# Nanobody substitutions against a GIY-YIG nuclease family protein

A histidine on one of the target's helices lay at the center of this binding site, offering both a ring to stack against and nitrogens for hydrogen bonding. The target was a GIY-YIG nuclease family protein from Cytophagales, possibly a single domain of it, and the binder was a 112-residue nanobody. Every structure and every effect on binding described here came from computation, not from experiment.

Target sequence: MNRKGDRKKKPGEIEIQMEDVEIILGDDVVHLDKIINIVYCARCEVGYNSTIENYTIYLNKLDDILFVGQCAKCKNQVARYVETGENHSKAEVARHIRTIKKEFKVIKAKKL

Starting nanobody: EVQLVESGGGLVQAGGSLRLSCVASGIGASTNNMAWYRQPPGNERDWVATIIRERIYYADSVKGRFTVSRDNAKNTLYLQMNSLEPEDTATYYCWDIGKNIWGQGTLVTVSS

The two are predicted to dock like this:
Amino acid sequence: MNRKGDRKKKPGEIEIQMEDVEIILGDDVVHLDKIINIVYCARCEVGYNSTIENYTIYLNKLDDILFVGQCAKCKNQVARYVETGENHSKAEVARHIRTIKKEFKVIKAKKL
Amino acid sequence: EVQLVESGGGLVQAGGSLRLSCVASGIGASTNNMAWYRQPPGNERDWVATIIRERIYYADSVKGRFTVSRDNAKNTLYLQMNSLEPEDTATYYCWDIGKNIWGQGTLVTVSS
Repeated sequence: MNRKGDRKKKPGEIEIQMEDVEIILGDDVVHLDKIINIVYCARCEVGYNSTIENYTIYLNKLDDILFVGQCAKCKNQVARYVETGENHSKAEVARHIRTIKKEFKVIKAKKL
Repeated sequence: EVQLVESGGGLVQAGGSLRLSCVASGIGASTNNMAWYRQPPGNERDWVATIIRERIYYADSVKGRFTVSRDNAKNTLYLQMNSLEPEDTATYYCWDIGKNIWGQGTLVTVSS
């Protein structure tokens, strides 16, 4: 069975978890439901009325949050950007998350 | 509005120990998602340690020597610094990651 939402990671992207998203968003976490429920699906309909599910979350090289997953209606691959990299405060938090993820990965590899 | 106040800095001989405190005050204050950074004289701020909910991360340069802890009843974050070296000399800042609020810092000077 192939992994859902599997796509080739772009240069400079790192995978993050939902709790990282919540920290980066800060007070804007109240908008998270809109973020995942107002998604464009080219297969289903014109307009932003699809829900993304079974997603993987990334920070891209611009420190934007990117959800990559499936349309809940038709299972076509969809993506949802959040432009956190254009907000100075959120970009600072994103860079911090990138720093600790980088350090953790190195330490885990050497523990072998 | 949340405020962070660091304390516990001072002059200490190499090999010595200090415990820094960061007291969070104000409506909505918490110590759930916090970091320690330090800025050596004439240099940029360097990451020291991060606590995100139940997870604790350390920079390689301090691992094994520094310990982060907190006291939720006092809304206080601690940094226990042992086996101090002259290169640990810096102003130490605490950072509320989710609110993006920094303290004003406490100076640590380690003499040989």

Residues were numbered sequentially along each chain, without an antibody numbering scheme. In the starting model, the binder's Tyr37, Trp47, Thr50 and Trp95 surrounded the target's His96. CDR2 faced the target's acidic Glu19 and Asp20 and its nonpolar Ile23, Ile100 and Phe104, while CDR3 reached Ser89 and Val93. Each mutant was built on the current lead, the best design up to that point, and compared with it.

## Thr50Pro + Ile52Phe

Introduced into the starting design, Thr50Pro + Ile52Phe produced a predicted loss in binding. In CDR2, Thr50 had hydrogen-bonded to the target's His96 and touched its Ile100, while Ile52 had rested against its Ile23. The mutant could not be placed reliably on the target. Proline lacks threonine's hydroxyl and may have distorted the strand, but neither substitution was tested alone.

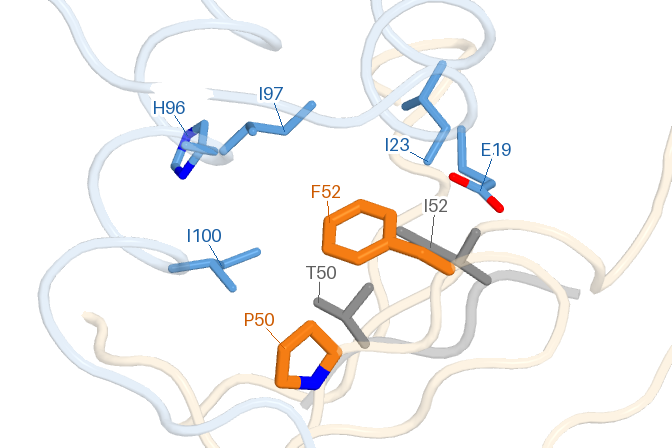
Thr50Pro + Ile52Phe near target Glu19, Ile23, His96, Ile97 and Ile100, with old side chains in gray, new ones in orange and target residues in blue. Only one of the repeated predictions is pictured each time, with dashes for its possible hydrogen bonds; the description keeps to bonds found in a majority of the models.

## Thr31Leu

According to the prediction, the Thr31Leu mutant bound about as well as the current lead. Neither side chain at this CDR1 position made lasting contact with the target. The binder's Arg55 lost a salt bridge to the target's Asp20 but also moved away from its like-charged Lys101.

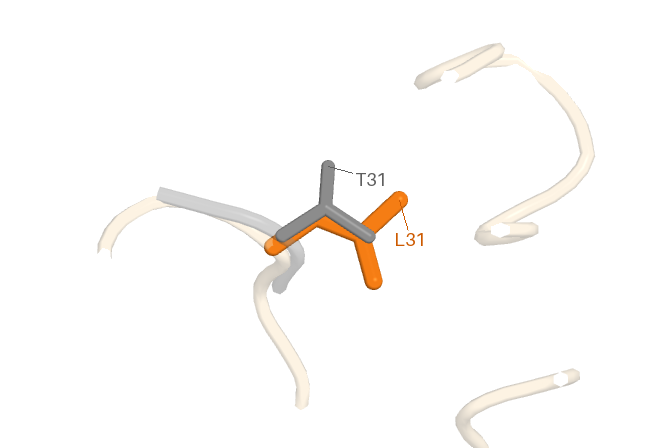
Thr31Leu, with no target residue close enough to draw.

## Ile52Tyr

The model suggested that Ile52Tyr left affinity higher than before. Isoleucine had reached only the target's Ile23. Tyrosine extended across the target's Ile23, Ile97 and Ile100 and hydrogen-bonded to its Asp20, while the neighboring CDR2 arginines changed partners. A ring with a polar tip seemed well suited to a nonpolar patch edged by an acid. This mutant became the current lead.

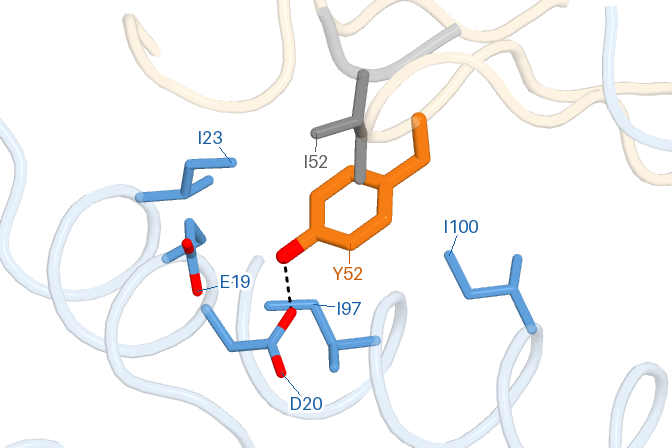
Ile52Tyr with target Glu19, Asp20, Ile23, Ile97 and Ile100.

## Tyr52Arg

After Tyr52Arg, the binder was expected to show a loss in affinity. Arginine formed salt bridges with the target's Glu19 and Asp20 and a hydrogen bond to the Glu19 backbone, but it gave up tyrosine's contacts with the isoleucines. Charge pairing apparently could not make up for uncovering that nonpolar surface.

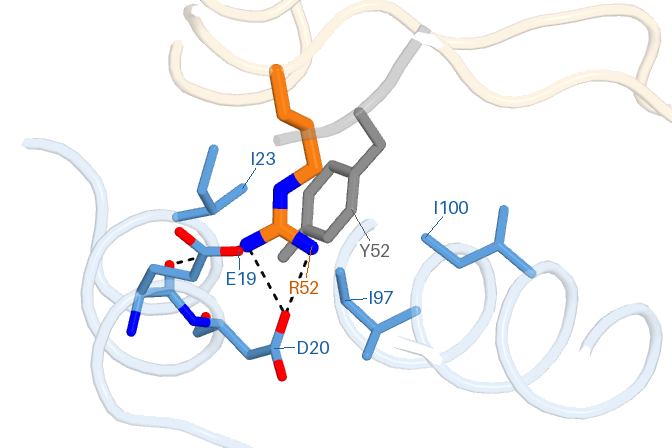
Tyr52Arg with target Glu19, Asp20, Ile23, Ile97 and Ile100.

## Arg53Pro

The Arg53Pro mutant looked like a far worse binder in the model. In CDR2, Arg53 had lain against the target's Gln17 and Glu19 and formed salt bridges with Glu19 and Asp20. Proline made no stable contact, and the adjacent Tyr52 lost its hydrogen bond to Asp20 and its contact with the target's Ile97. Proline's rigid backbone may have bent the loop and displaced the tyrosine.

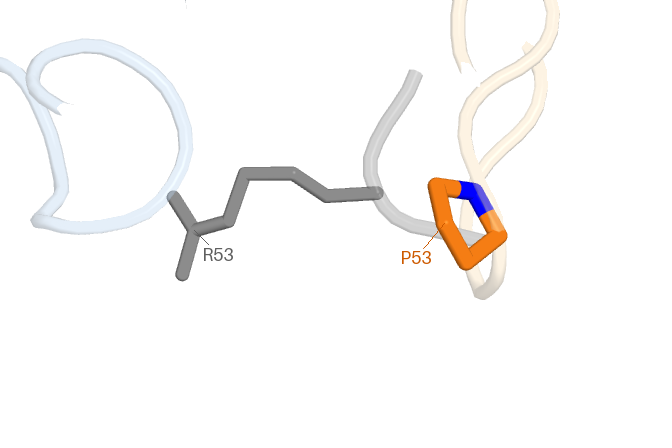
Arg53Pro, with the old binder laid onto the new pose and no target residue close enough to draw.

## Tyr58Trp

Introduced into the current lead, Tyr58Trp produced no net change in predicted binding. Tyrosine at this CDR2 position had not engaged the target, whereas the larger tryptophan reached the target's Ile107. Meanwhile the binder's Arg55 lost contact with the target's Phe104, so gain and loss may have canceled.

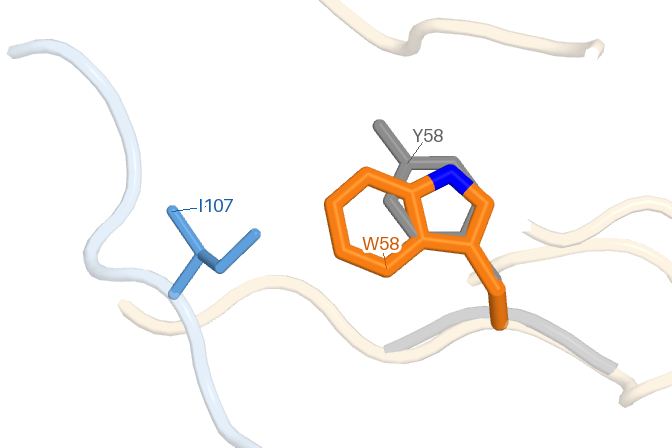
Tyr58Trp with target Ile107, the old binder laid onto the new pose.

## Ile56Leu + Ile97Leu

According to the prediction, the Ile56Leu + Ile97Leu mutant bound better than the current lead. In CDR2, Ile56 had made no lasting contact. Leu56 met Ile107 and Ala109 in the target's C-terminal tail and formed a backbone-to-backbone hydrogen bond with Ile107. In CDR3, binder residue 97 touched the target's His96 both before and after. The new contacts pointed to Leu56, although the pair was never separated. Both substitutions were carried forward.

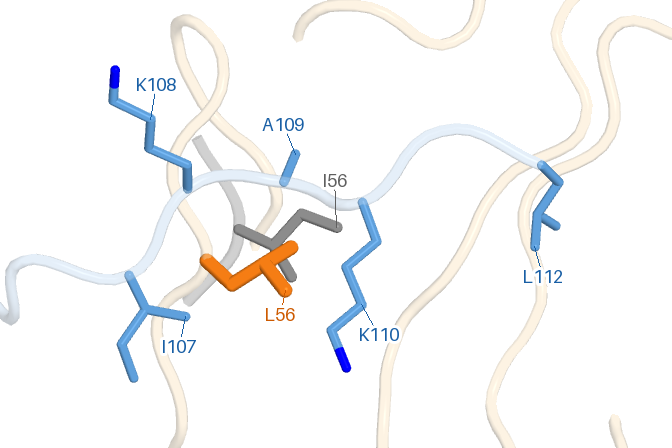
Ile56Leu with target Ile107, Lys108, Ala109, Lys110 and Leu112.

## Asn100His

The model suggested that Asn100His raised affinity. In CDR3, asparagine had hydrogen-bonded to the target's Ser89 and touched its Val93. Histidine kept these interactions, added hydrogen bonds to the backbone of the target's Ile23 and Ile24, and nestled against its Gly26 and Lys90. The polar ring seemed to bridge two separate stretches of the target chain. The binder's Asn33 also gained contact with Ile23, and its Trp102 a hydrogen bond to the target's Glu92. This mutant became the current lead.

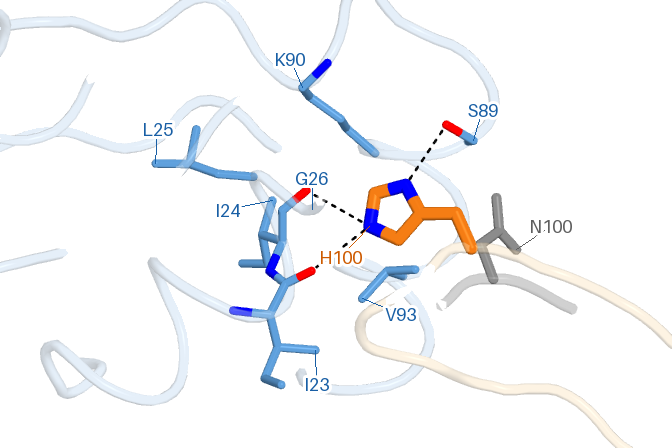
Asn100His with target Ile23, Ile24, Leu25, Gly26, Ser89, Lys90 and Val93.

## Lys99Arg

After Lys99Arg, the binder was expected to match the current lead in affinity. The substitution preserved the positive charge, and neither side chain at this CDR3 position held on to the target.

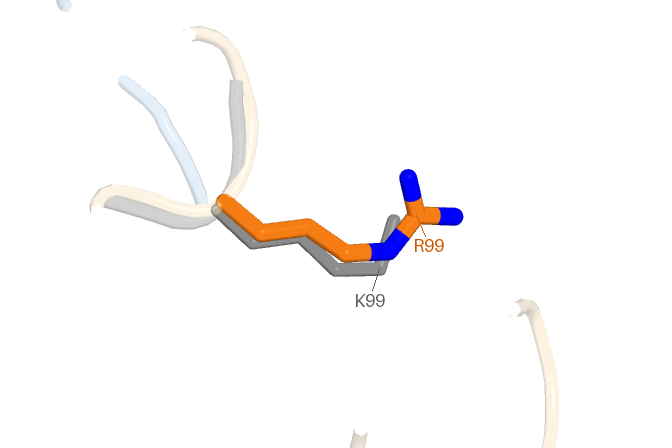
Lys99Arg, with no target residue close enough to draw.

## Asn32Asp + Arg53Gly

The Asn32Asp + Arg53Gly mutant looked like neither a better nor a worse binder in the model. Position 32 in CDR1 stayed clear of the target. Glycine removed Arg53's contact with the target's Glu19, while the binder's Lys63 gained a salt bridge to the target's Glu103. The arginine side chain thus seemed dispensable here, supporting the idea that proline had acted through the backbone.

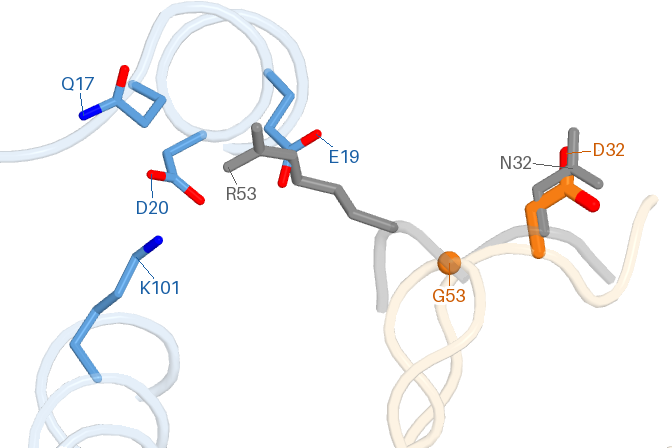
Asn32Asp + Arg53Gly with target Gln17, Glu19, Asp20 and Lys101.

## Asn32Asp

Introduced alone, Asn32Asp produced no net change in computed binding, and again it found no partner on the target. It was therefore unlikely to have masked a cost of Arg53Gly in the double mutant.

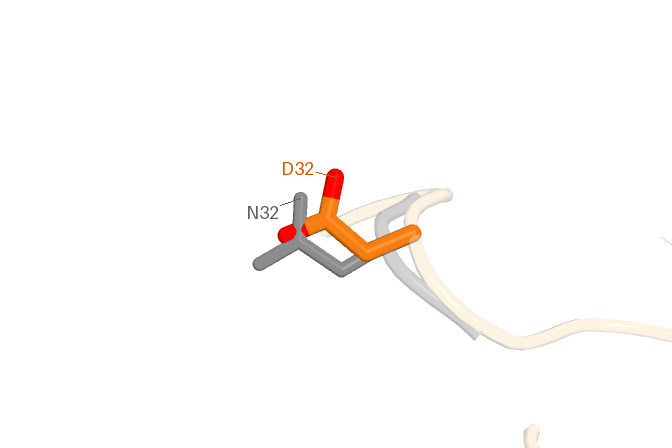
Asn32Asp, with no target residue close enough to draw.

## Trp95Arg + Leu97Phe

According to the prediction, the Trp95Arg + Leu97Phe mutant bound far worse than the current lead. In CDR3, Trp95 had covered the target's Glu92, Val93 and His96. Arginine formed a salt bridge with Glu92 but left the other two, while Phe97 kept contact with His96 and added the target's Ile23. The binder's Trp102 also lost its hydrogen bond to Glu92. Removing the broad indole ring was a plausible cause, though Phe97 could have contributed.

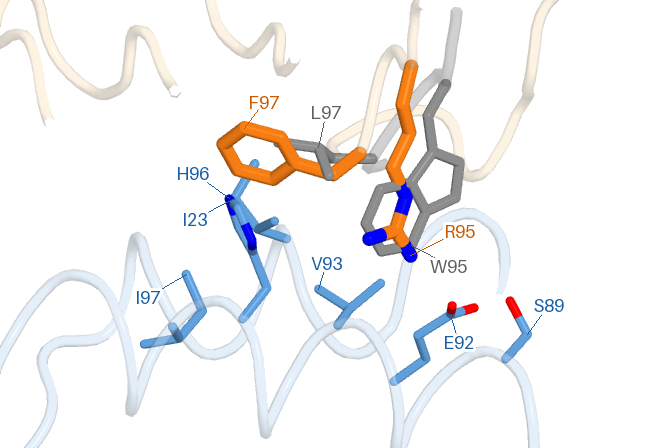
Trp95Arg + Leu97Phe with target Ile23, Ser89, Glu92, Val93, His96 and Ile97.

## Thr31Ile

The model suggested that Thr31Ile left affinity where it was. Like threonine and leucine before it, isoleucine at this CDR1 position stayed out of the interface.

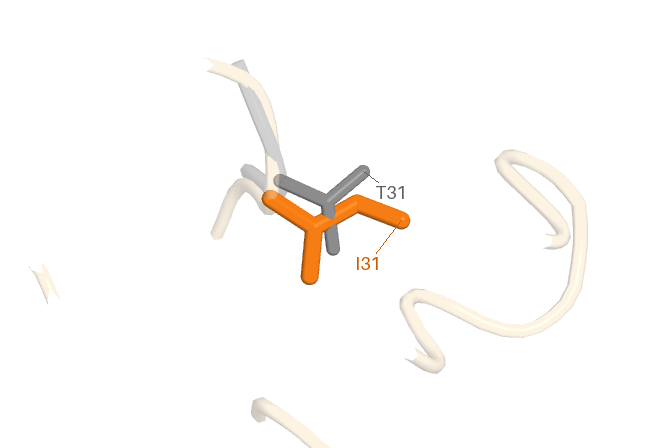
Thr31Ile, with no target residue close enough to draw.

## Gly28Thr

After Gly28Thr, the binder showed predicted parity with the current lead. CDR1 appeared to accommodate the added side chain, but neither residue engaged the target.

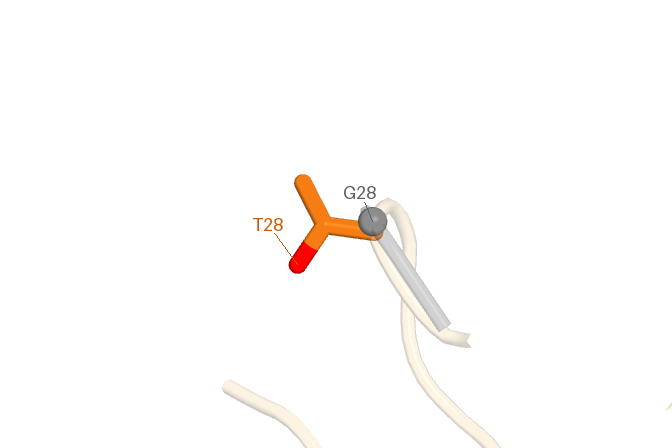
Gly28Thr, with no target residue close enough to draw.

## Tyr52Trp

The Tyr52Trp mutant looked like a far worse binder in the model. Tryptophan touched the target's Glu19 and Ile23 but lost tyrosine's hydrogen bond to Asp20 and its contacts with the target's Ile97 and Ile100. Being aromatic was apparently not enough, since the wider ring lacked the hydroxyl and may have fit poorly.

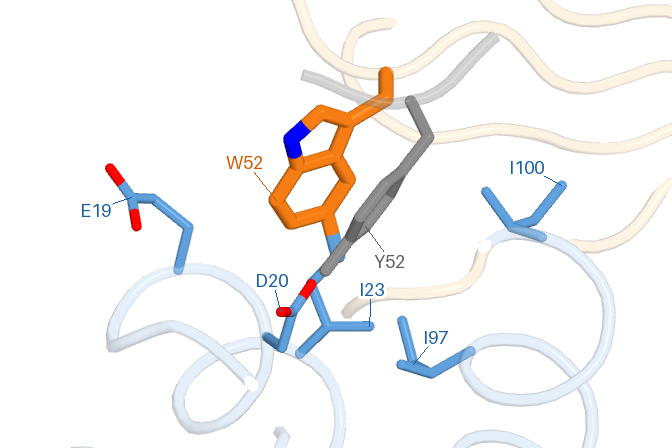
Tyr52Trp with target Glu19, Asp20, Ile23, Ile97 and Ile100.

## Trp95Phe

Introduced into the current lead, Trp95Phe produced a large loss in predicted binding. The smaller ring retained contact with the target's Val93 but no longer reached Glu92 or His96, and the binder's Trp102 again lost its hydrogen bond. This single substitution suggested that the full span of the indole mattered, consistent with the Arg95 mutant.

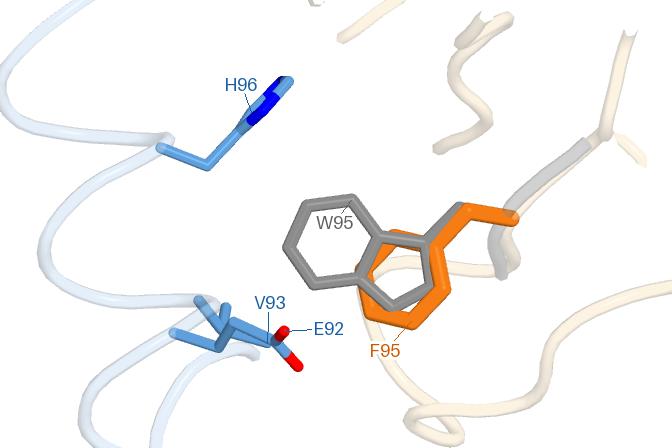
Trp95Phe with target Glu92, Val93 and His96.

## Leu56Ile + His100Arg

According to the prediction, the Leu56Ile + His100Arg mutant bound worse than the current lead. In that lead, Leu56 had touched the target's Leu112 and paired with its Lys110 backbone, and isoleucine did neither. Arg100 kept histidine's hydrogen bonds and its contact with the target's Val93, but lost the close fit against Gly26, Ser89 and Lys90. The binder's Trp102 also let go of Glu92. Either substitution, or both, could have caused the loss.

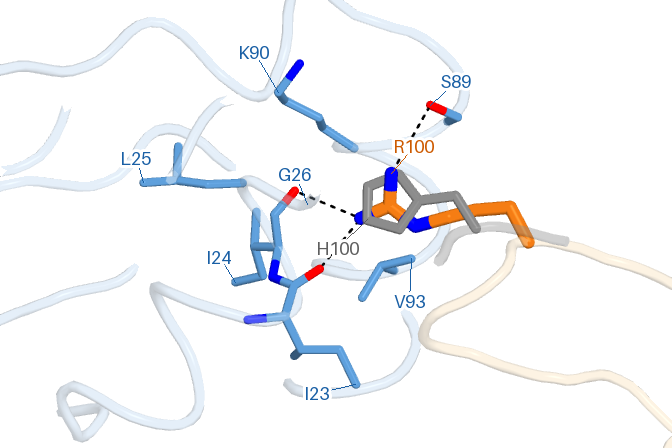
His100Arg with target Ile23, Ile24, Leu25, Gly26, Ser89, Lys90 and Val93.

## Tyr52Asn + Gly98Asn

The model suggested that Tyr52Asn + Gly98Asn left affinity far lower than before. The short Asn52 only grazed the target's Ile23, losing the Asp20 hydrogen bond and the other isoleucine contacts. In CDR3, Asn98 merely brushed the target, as glycine had. The binder's Lys99 gained a salt bridge to the target's Asp27, but its Trp47 lost contact with His96. Removing tyrosine was the likelier cause, given the other substitutions at 52, though Asn98 was not tested alone.

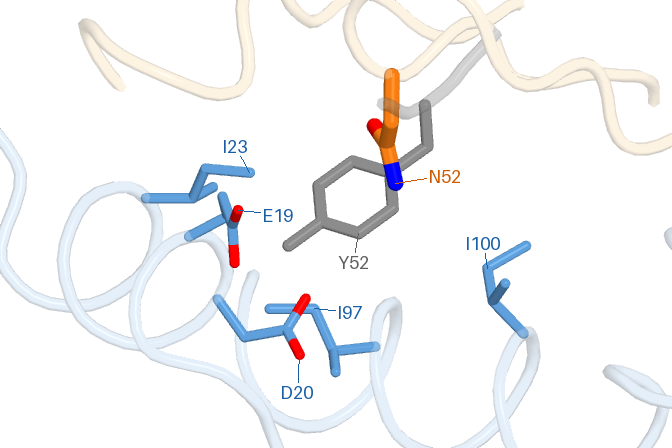
Tyr52Asn with target Glu19, Asp20, Ile23, Ile97 and Ile100.

## What the target wanted from a binder

The best design carried Ile52Tyr + Ile56Leu + Ile97Leu + Asn100His. It had a confidently modeled interface and was predicted to bind far better than the starting nanobody.

Final nanobody: EVQLVESGGGLVQAGGSLRLSCVASGIGASTNNMAWYRQPPGNERDWVATIYRERLYYADSVKGRFTVSRDNAKNTLYLQMNSLEPEDTATYYCWDLGKHIWGQGTLVTVSS

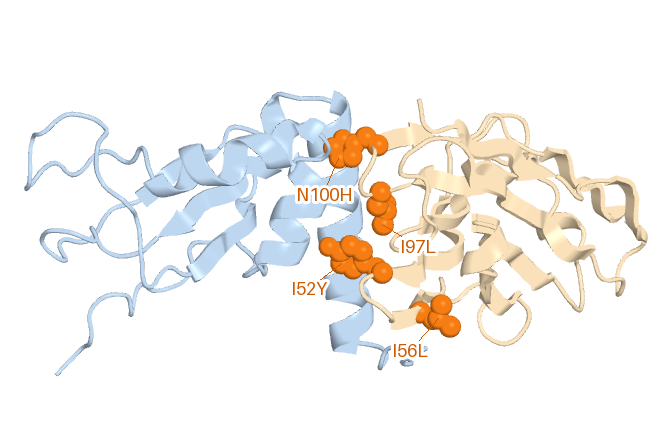
The final complex, with the target in pale blue, the binder in pale orange and side chains that differ from the start as orange spheres.

The predictions favored rings of a particular size and polarity at three binder positions. Tyrosine at 52 covered the target's Ile23, Ile97 and Ile100 while bonding to Asp20. Tryptophan at 95 spanned Glu92, Val93 and His96. Histidine at 100 combined a close fit with hydrogen bonds to Ser89 and the backbone of Ile23 and Ile24.

The favored design also kept the binder's Tyr37, Trp47 and Thr50 around the target's His96, and its Tyr57 against Ile100 and Phe104, though none was tested alone. Leucines at binder positions 56 and 97 were favored as a pair, with Leu56 holding the target's tail.

The substitutions tried at binder positions 28, 31, 32, 58 and 99 made little predicted difference. The predictions argued against proline at 53 and possibly at 50, against swapping Tyr52 or Trp95 even for another aromatic residue, and against trading broad nonpolar contact for a salt bridge.